**How a Nanobody Meets a Tubby C 2 Family Protein: Working Through the Interface**

Target, a Tubby C 2 family protein from Carnobacterium (possibly one domain of it): MIHIYMKEQYVARKERIIIKDEAGKDIYLITGKWGNVGDGLYLYKIDGTLVAEVKQTKLSLMPKFDIYLSGKKVCSVSKYPGIHNPYFRVSRIHWIISGDFANHHYKILHLTKTVMTMDKVYLASGDFYALSIKREQDLPLCVCLAVILDHWVIPRAPAKDGPLNLPAY
Starting binder, a nanobody: EVQLVESGGGLVQAGGSLRLSCVASGIDVSDDVVAWYRQPPGNERDWVATIIDDTTNYADSVKGRFTVSRDNAKNTLYLQMNSLEPEDTATYYCWDIENRIWGQGTLVTVSS

Predicted complex (target, then binder):
């Protein structure tokens, strides 16, 4: 079981996400643009090695994304409506993503087996999304999926200094 | 025209120091993630260092000897190389990871 961490942040000027290991070391950098067909996100190791690329191929309420590893398309990710919550399918490898996105929790499943779980955690250095990934070989793809969900699905908490509203659920 | 231009390379004796510069033109690299690579003669490019925000990461072979810094007012990144060894002989490149632009390289030769 591998544990990696994605910091919760609001950075409007640049699309930059940094992934850390259990020791707090930077291990991945995600850069690029969001929101338009043809836009891409790039997953880099800290040494600048390009590991993965995510491209949005469908701009709608049901968006679609293609994921490339080492220059080769390995899957597509599509959002689907559910009865209570949306869910996602990952083509070719037949993973399903579902959970309580409003409460910052979801799982990636292959049949009955858990591939990854995401939970929000509160550390002294800030709030993070903890990714618990079963197999090291799935690490790049799981990070790409977590980044897609972070941008399109996971709600942000309200501003800390806002009015006396109830916290986000 | 968008480019990164490295300078400051040259011949230096073992134990010496050099400071390389990477000047960006046509693009603003302020606060970008930038890496330094080197290519020894006849070999593939090796990673040297990366600067992300306030954090720097170094290859084990240069840790403690090399320091990356930047001057955003000059749109310039620096690689300070101390205690140079003959194994540091290479063409040094800067690479803006976020804009995916390589520099042209500057040659560093370390004599024994």
């Amino acid at each position: 079981m591998i544990h990696i961490y994605m910091k919760e942040q609001y950075v409007a000027r640049k699309e930059r996400i940094i992934i850390k290991d259990e020791a707090g070391k930077d291990i991945y950098l995600i850069t690029g643009k969001w929101g338009n067909v043809g836009d891409g996100l790039y997953l880099y190791k800290i040494d600048g090695t390009l590991v993965a690329e995510v491209k949005q191929t469908k701009l709608s309420l049901m968006p679609k994304f293609d994921i490339y590893l080492s220059g080769k398309k390995v899957c597509s990710v599509s959002k689907y409506p559910g009865i209570h919550n949306p869910y996602f399918r990952v083509s070719r490898i037949h993973w399903i993503i579902s959970g309580d996105f409003a409460n910052h929790h979801y799982k990636i499943l292959h049949l009955t087996k858990t591939v990854m779980t995401m939970d929000k955690v509160y550390l002294a250095s800030g709030d993070f999304y903890a990714l618990s990934i079963k197999r090291e070989q799935d690490l790049p793809l799981c990070v790409c999926l977590a980044v897609i969900l972070d941008h399109w699905v996971i709600p942000r908490a309200p501003a800390k200094d806002g009015p006396l509203n109830l916290p986000a659920y | 025209e968008v480019q990164l231009v490295e300078s400051g390379g040259g011949l230096v004796q073992a134990g010496g120091s050099l400071r390389l510069s990477c000047v960006a033109s046509g693009i603003d690299v302020s606060d970008d993630v930038v890496a330094w690579y080197r290519q020894p003669p006849g070999n593939e490019r090796d990673w040297v260092a990366t600067i992300i925000d306030d954090t720097t990461n170094y290859a084990d072979s240069v840790k403690g000897r090399f320091t990356v810094s930047r001057d955003n007012a000059k749109n310039t990144l620096y690689l300070q190389m101390n205690s140079l060894e003959p194994e540091d002989t290479a063409t040094y490149y800067c690479w803006d990871i976020e804009n995916r632009i390589w520099g042209q390289g500057t040659l560093v030769t370390v004599s024994s």

Residues are numbered sequentially along each chain. Every structure and every effect on binding described here is calculated, not measured in an experiment.

The site on the target combines strands and loops. Its basic patch holds Arg13, Lys14 and Arg16. Beside it lie the nonpolar residues Val11, Ile18, Leu29 and Ile46, along with Tyr44, while Asp26 and Asp47 supply negative charge. In the starting model, the binder's CDR1 brings Asp32 to Lys14 in a salt bridge and Val33 against Leu29. In CDR2, Asp53 pairs with Arg16, and Thr50 uses its side chain to hydrogen-bond the backbone of Ile46. In CDR3, Glu98 forms a salt bridge with Arg16 and rests on Thr31, while Ile97 meets Tyr44. This design is the first baseline, and each mutant is compared with the best design so far.

Does combining S30E (CDR1), T55F (CDR2) and E98S (CDR3) weaken predicted binding? Yes, by a large margin, so the baseline stays. Ser30 has no steady contact to lose and Thr55 only grazes Asp26, but Glu98 holds Arg16 and Thr31. The mutant's model is too uncertain to show new contacts. Losing the negative charge at 98 may contribute, though the three mutations are not separated.

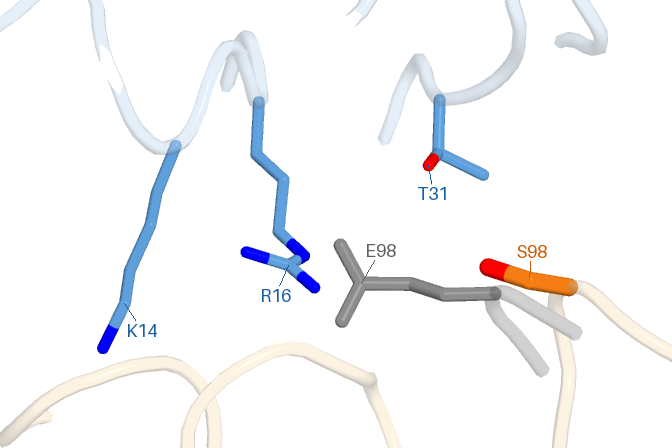
Close-up of E98S, with the old side chain in gray, the new one in orange and the target's Lys14, Arg16 and Thr31 in blue. These views use one predicted model apiece and draw its polar contacts as dashes; the discussion ignores those that don't recur across predictions.

Could E98L alone give the binder a tighter predicted hold on the target? No, a looser hold, and the baseline is unchanged. Glu98 in CDR3 pairs with Arg16 and touches Thr31; where Leu98 would settle cannot be read reliably from the model. A likely reason is that leucine has no charge with which to answer Arg16.

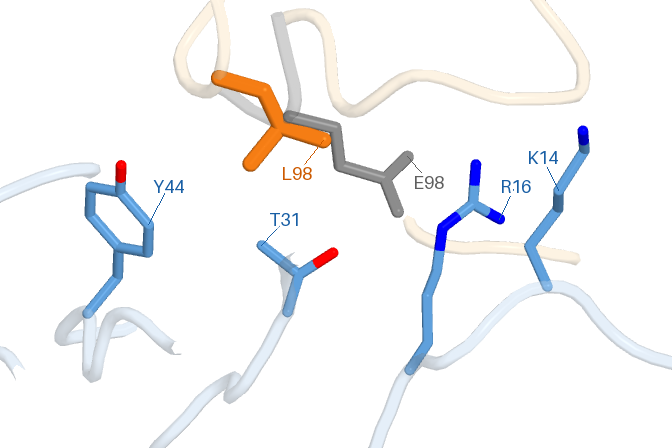
Close-up of E98L beside the target's Lys14, Arg16, Thr31 and Tyr44.

How does the S30R variant stack up against the baseline on predicted binding? Roughly level, so the baseline is kept. Ser30 in CDR1 makes no steady contact, whereas Arg30 lies against the target's Arg13. Both carry positive charge, so repulsion may offset whatever the added contact offers. Elsewhere, the binder's Thr50 also comes to rest against Ile46.

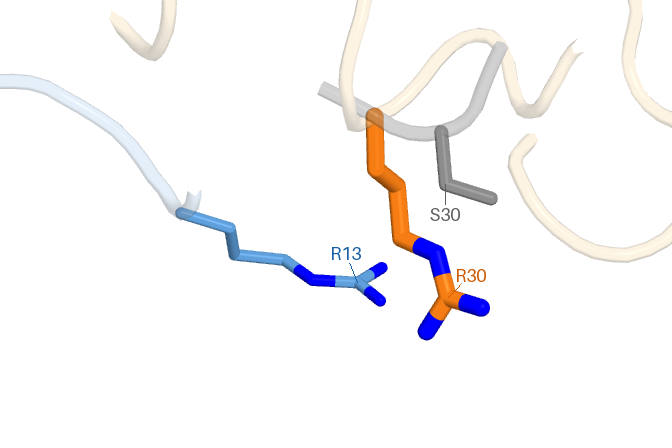
Close-up of S30R beside the target's Arg13.

If the variant with D53Y (CDR2) and E98R (CDR3) were made, would it be expected to lose grip on the target? Yes, its grip would loosen greatly, and the baseline stands. Asp53 and Glu98 both form salt bridges with Arg16 in the baseline. The mutant has no dependable modelled pose, but removing two negative charges and adding a positive one plausibly suits this basic patch poorly. The two effects cannot be told apart.

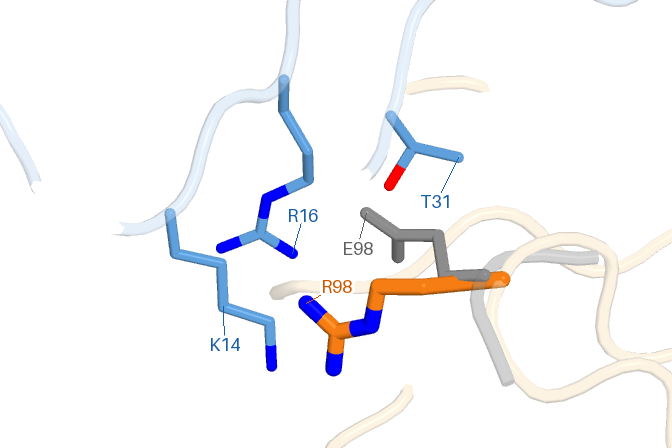
Close-up of E98R beside the target's Lys14, Arg16 and Thr31.

Does pairing V33T (CDR1) with I97V (CDR3) weaken predicted binding? Yes, severely, and the baseline does not move. Val33 sits against Leu29, and Ile97 against Tyr44. Both mutations trim nonpolar surface, one by adding a polar group and the other by shortening the side chain, which may be why the fit suffers. The new contacts are too uncertain to describe, and neither mutation can be singled out.

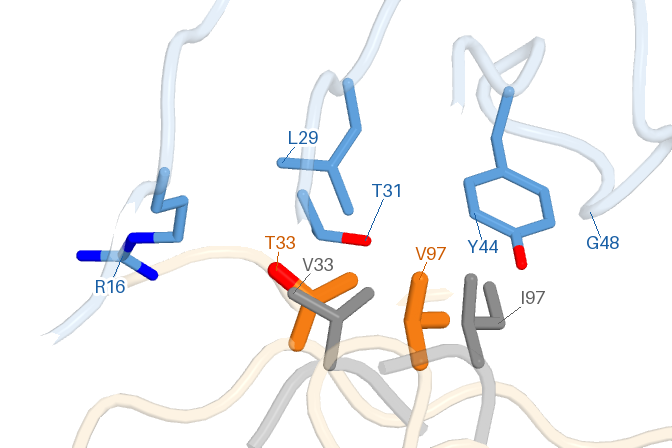
Close-up of I97V and V33T beside the target's Arg16, Leu29, Thr31, Tyr44 and Gly48.

Could T50I and D53A in CDR2, together with R100D in CDR3, give the binder a tighter predicted hold? No, a much looser one, leaving the baseline in place. Thr50 hydrogen-bonds the backbone of Ile46 through its side chain, Asp53 pairs with Arg16, and Arg100 rests on Tyr42. Isoleucine's side chain cannot hydrogen-bond and alanine's carries no charge, so lost polar contacts may matter. The model gives no trustworthy replacement contacts, and the blame cannot be divided.

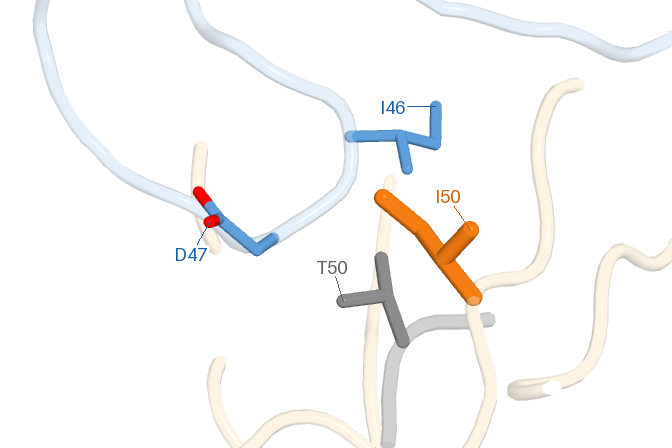
Close-up of T50I beside the target's Ile46 and Asp47.

How does the N57V variant compare with the baseline on predicted binding? Roughly level, so it is not carried forward. Asn57 in CDR2 lies against the target's Ile46, and Val57 does the same. The preserved contact probably explains the small effect: valine's nonpolar side chain suits Ile46 but adds no new partner.

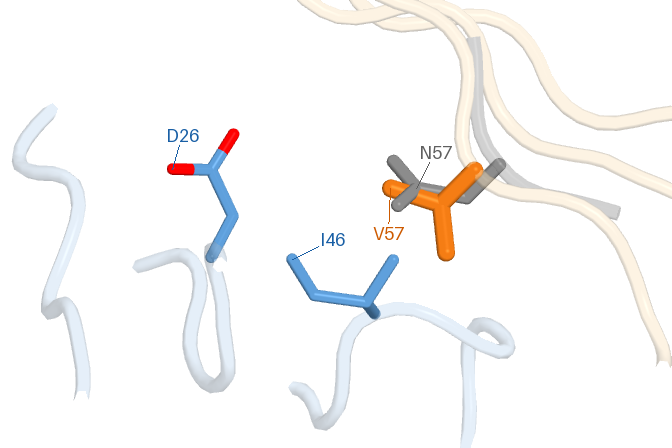
Close-up of N57V beside the target's Asp26 and Ile46.

If the variant with D32E (CDR1) and T55L (CDR2) were made, would it be expected to lose grip? No, its grip would tighten, and both mutations enter the new baseline. The contacts at the mutated positions do not plainly explain this: Asp32 has a salt bridge with Lys14, while Glu32 only grazes Lys14 and Arg16. Leu55 has light contacts with Gln9, Ile18 and Asp26, where Thr55 reached only Asp26. Nearby, the binder's Trp47 gains contact with Ile46, and Asn57 gains a hydrogen bond to Asp26. Leucine's extra nonpolar surface may help, but the two mutations are not tested apart.

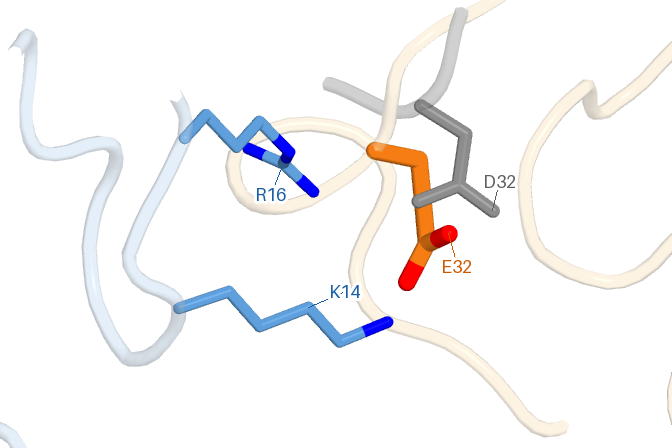
Close-up of D32E beside the target's Lys14 and Arg16.

Does N57Y weaken predicted binding? No, it strengthens it, and Tyr57 joins the baseline alongside Glu32 and Leu55. Asn57 already hydrogen-bonds Asp26 and touches both Asp26 and Ile46, and Tyr57 keeps all of these contacts. The likely benefit is size: tyrosine's aromatic ring offers more surface to the same neighbors while its hydroxyl keeps some polarity.

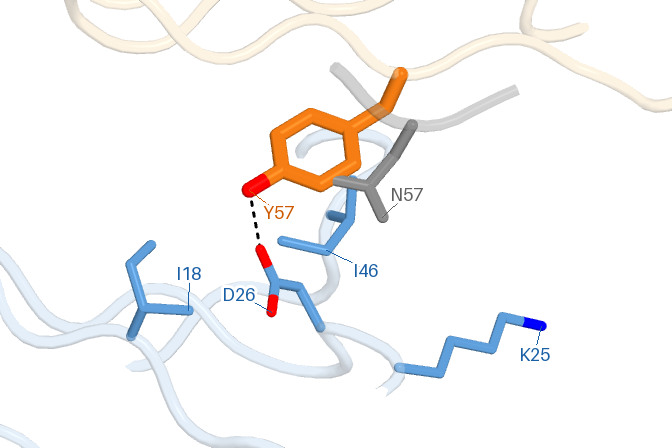
Close-up of N57Y beside the target's Ile18, Lys25, Asp26 and Ile46.

Could S30E give this baseline a tighter predicted hold? No, the hold stays similar, and Ser30 remains. Neither Ser30 nor Glu30 has a steady contact with the target here. The negative charge might be expected to favor nearby Arg13, but without a settled contact it seems to contribute little.

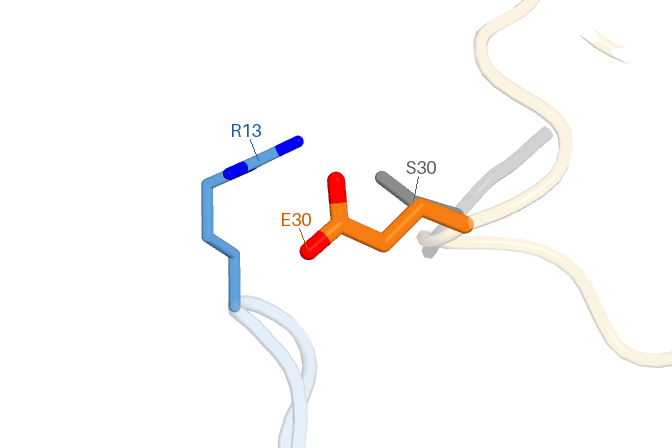
Close-up of S30E beside the target's Arg13.

How does the variant with S30E (CDR1) and R100H (CDR3) stack up on predicted binding? Roughly level, so neither mutation is kept. This time Glu30 does form a salt bridge with Arg13. Arg100 lightly touches Tyr44 and Leu50, and His100 retains only the touch on Tyr44. Meanwhile, the binder's Asp53 gives up its salt bridge with Arg16 and settles on Ala12. One charge pair gained and another lost may roughly cancel.

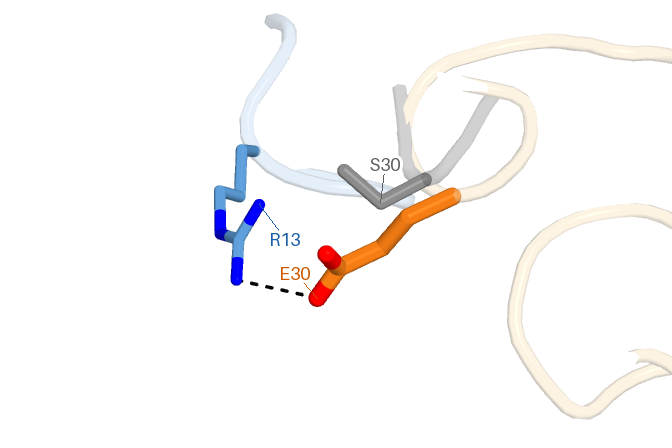
Close-up of S30E beside the target's Arg13.

If the variant with D53E and L55T in CDR2 and E98D in CDR3 were made, would it be expected to lose grip? Yes, its grip would loosen greatly, and the baseline remains. Glu53 keeps the salt bridge with Arg16, but Thr55 loses Leu55's light contacts with Ile18 and Asp26. In the baseline, Glu98 pairs with both Lys14 and Arg16, and it both hydrogen-bonds and rests on Thr31. Asp98 keeps the Arg16 pair and the hydrogen bond, but loses the rest. Its shorter side chain may reach less of the patch, although the mutations arrive together.

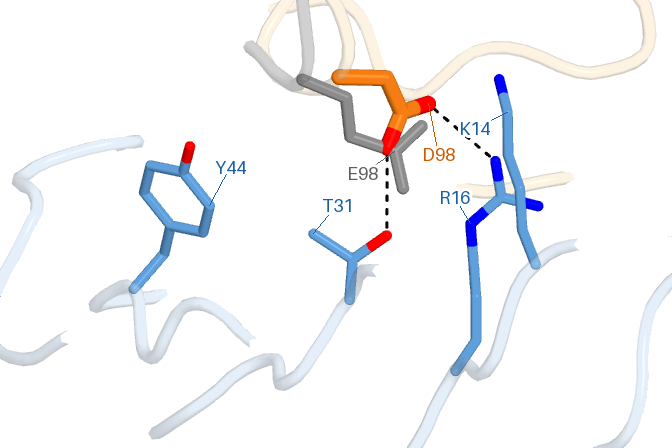
Close-up of E98D beside the target's Lys14, Arg16, Thr31 and Tyr44.

Does R100H alone weaken predicted binding? No, binding looks unaffected, and Arg100 stays in the baseline. In CDR3, Arg100 only skims Tyr44 and Leu50, while His100 skims Tyr44 alone. With so little contact at stake, a small effect is unsurprising.

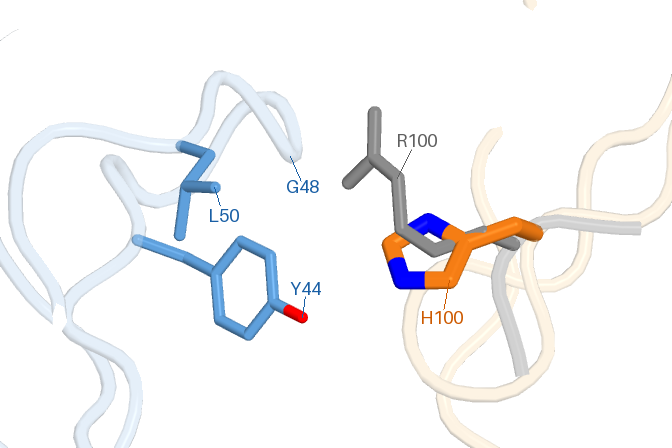
Close-up of R100H beside the target's Tyr44, Gly48 and Leu50.

Could I52T, D53N and L55F, all in CDR2, give the binder a tighter predicted hold? No, a far looser one, so the baseline holds. The binder shifts on the target. Ile52 leaves Leu29, and Thr52 instead hydrogen-bonds Asp26 and touches Ile46. Asn53 only brushes Arg16, where Asp53 had a salt bridge, and Phe55 moves onto Gly24 and Lys25. Tyr57 gains contact with Lys25 and hydrogen-bonds the backbone of Asp26, while Glu98 gains Leu29 but loses its hydrogen bond to Thr31. Lost charge pairing and nonpolar contact may outweigh these gains, but no single mutation can be blamed.

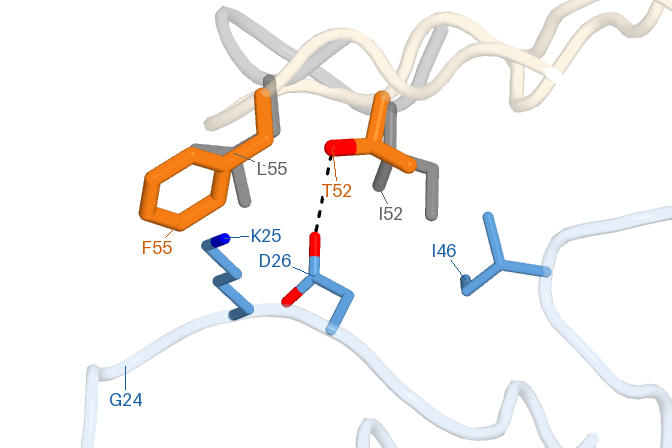
Close-up of I52T and L55F beside the target's Gly24, Lys25, Asp26 and Ile46, with the old binder laid onto the new pose.

How does the D31Q variant compare with the baseline on predicted binding? Roughly level, so Asp31 stays. This CDR1 residue hydrogen-bonds Arg16 through its own backbone, and Gln31 does likewise. That contact does not depend on the side chain, which may explain the small effect. Asp53 again trades its salt bridge with Arg16 for contact with Ala12.

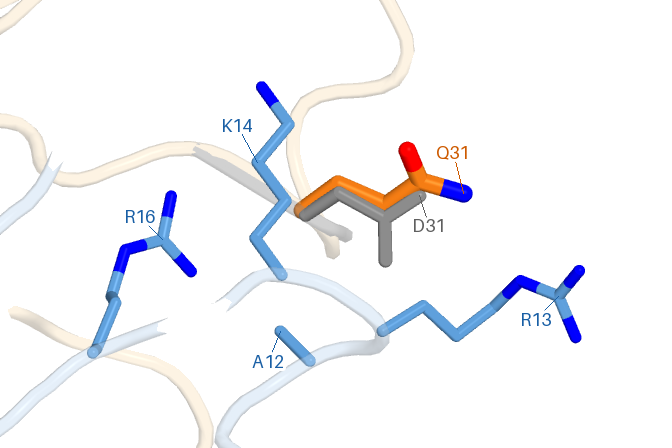
Close-up of D31Q beside the target's Ala12, Arg13, Lys14 and Arg16.

If the variant with D31E (CDR1), D53G (CDR2) and R100H (CDR3) were made, would it be expected to lose grip? No, its grip would tighten, and all three mutations enter the baseline. Glu31 keeps the backbone hydrogen bond to Arg16 and adds a salt bridge with Arg13. Gly53 gives up Asp53's salt bridge with Arg16 and only grazes Ala12, while His100 has no steady contact. Elsewhere, the binder's Asp28 pairs with Arg13, and Ile52 reaches Val11. New charge pairing at Arg13 may outweigh the loss at Arg16. R100H alone is level, so the gain probably involves D31E, D53G or both, which are not separated.

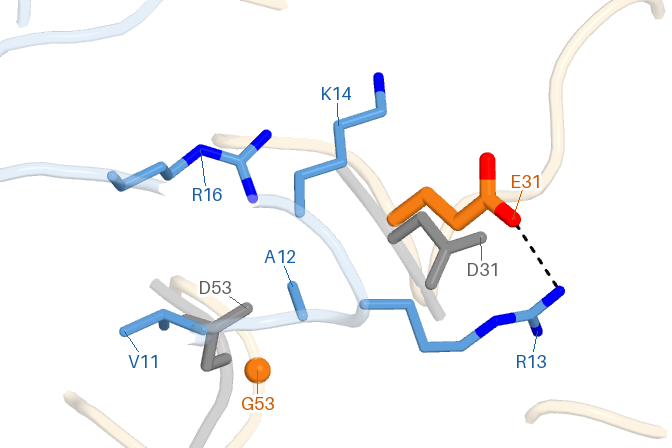
Close-up of D31E and D53G beside the target's Val11, Ala12, Arg13, Lys14 and Arg16.

That last mutant is the best design overall, predicted to bind far better than the starting one. It carries D31E, D32E, D53G, T55L, N57Y and R100H.

Final binder: EVQLVESGGGLVQAGGSLRLSCVASGIDVSEEVVAWYRQPPGNERDWVATIIGDLTYYADSVKGRFTVSRDNAKNTLYLQMNSLEPEDTATYYCWDIENHIWGQGTLVTVSS

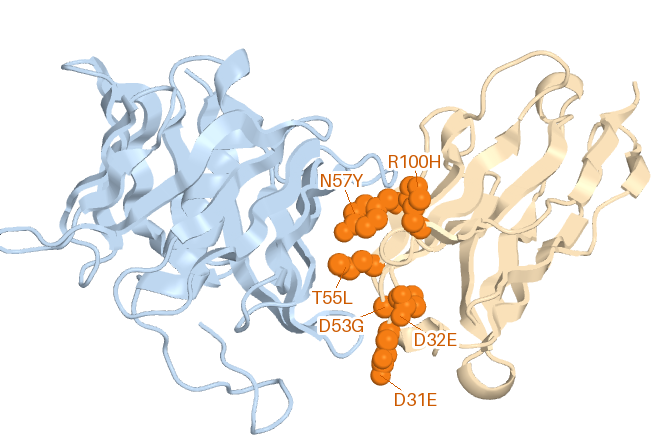
The whole final complex, with the target in pale blue, the binder in pale orange and the side chains that differ from the start as orange spheres.

What does this target want from a binder? The predictions favor negative charge facing Arg13, Lys14 and Arg16. Glutamate at 98 has the strongest support: leucine alone is worse, and serine, arginine and aspartate all appear in much weaker combinations. Glutamates at 31 and 32 belong to the best design, where they pair with Arg13 and Lys14, but their separate value is unproven. Position 53 is less clear, since glycine is accepted there in the best combination.

Around Ile46 and Asp26, the predictions favor a large aromatic side chain that can also hydrogen-bond: tyrosine at 57 helps on its own. Nonpolar side chains seem to suit positions 33, 52, 55 and 97, and threonine suits 50, where it hydrogen-bonds the backbone of Ile46; the evidence at all five comes only from combinations. Positions 30 and 100 look tolerant, as S30R, S30E and R100H each leave predicted binding level. The changes to avoid are removing the glutamate at 98 and, more tentatively, placing positive charge against the basic patch or trimming the nonpolar contacts.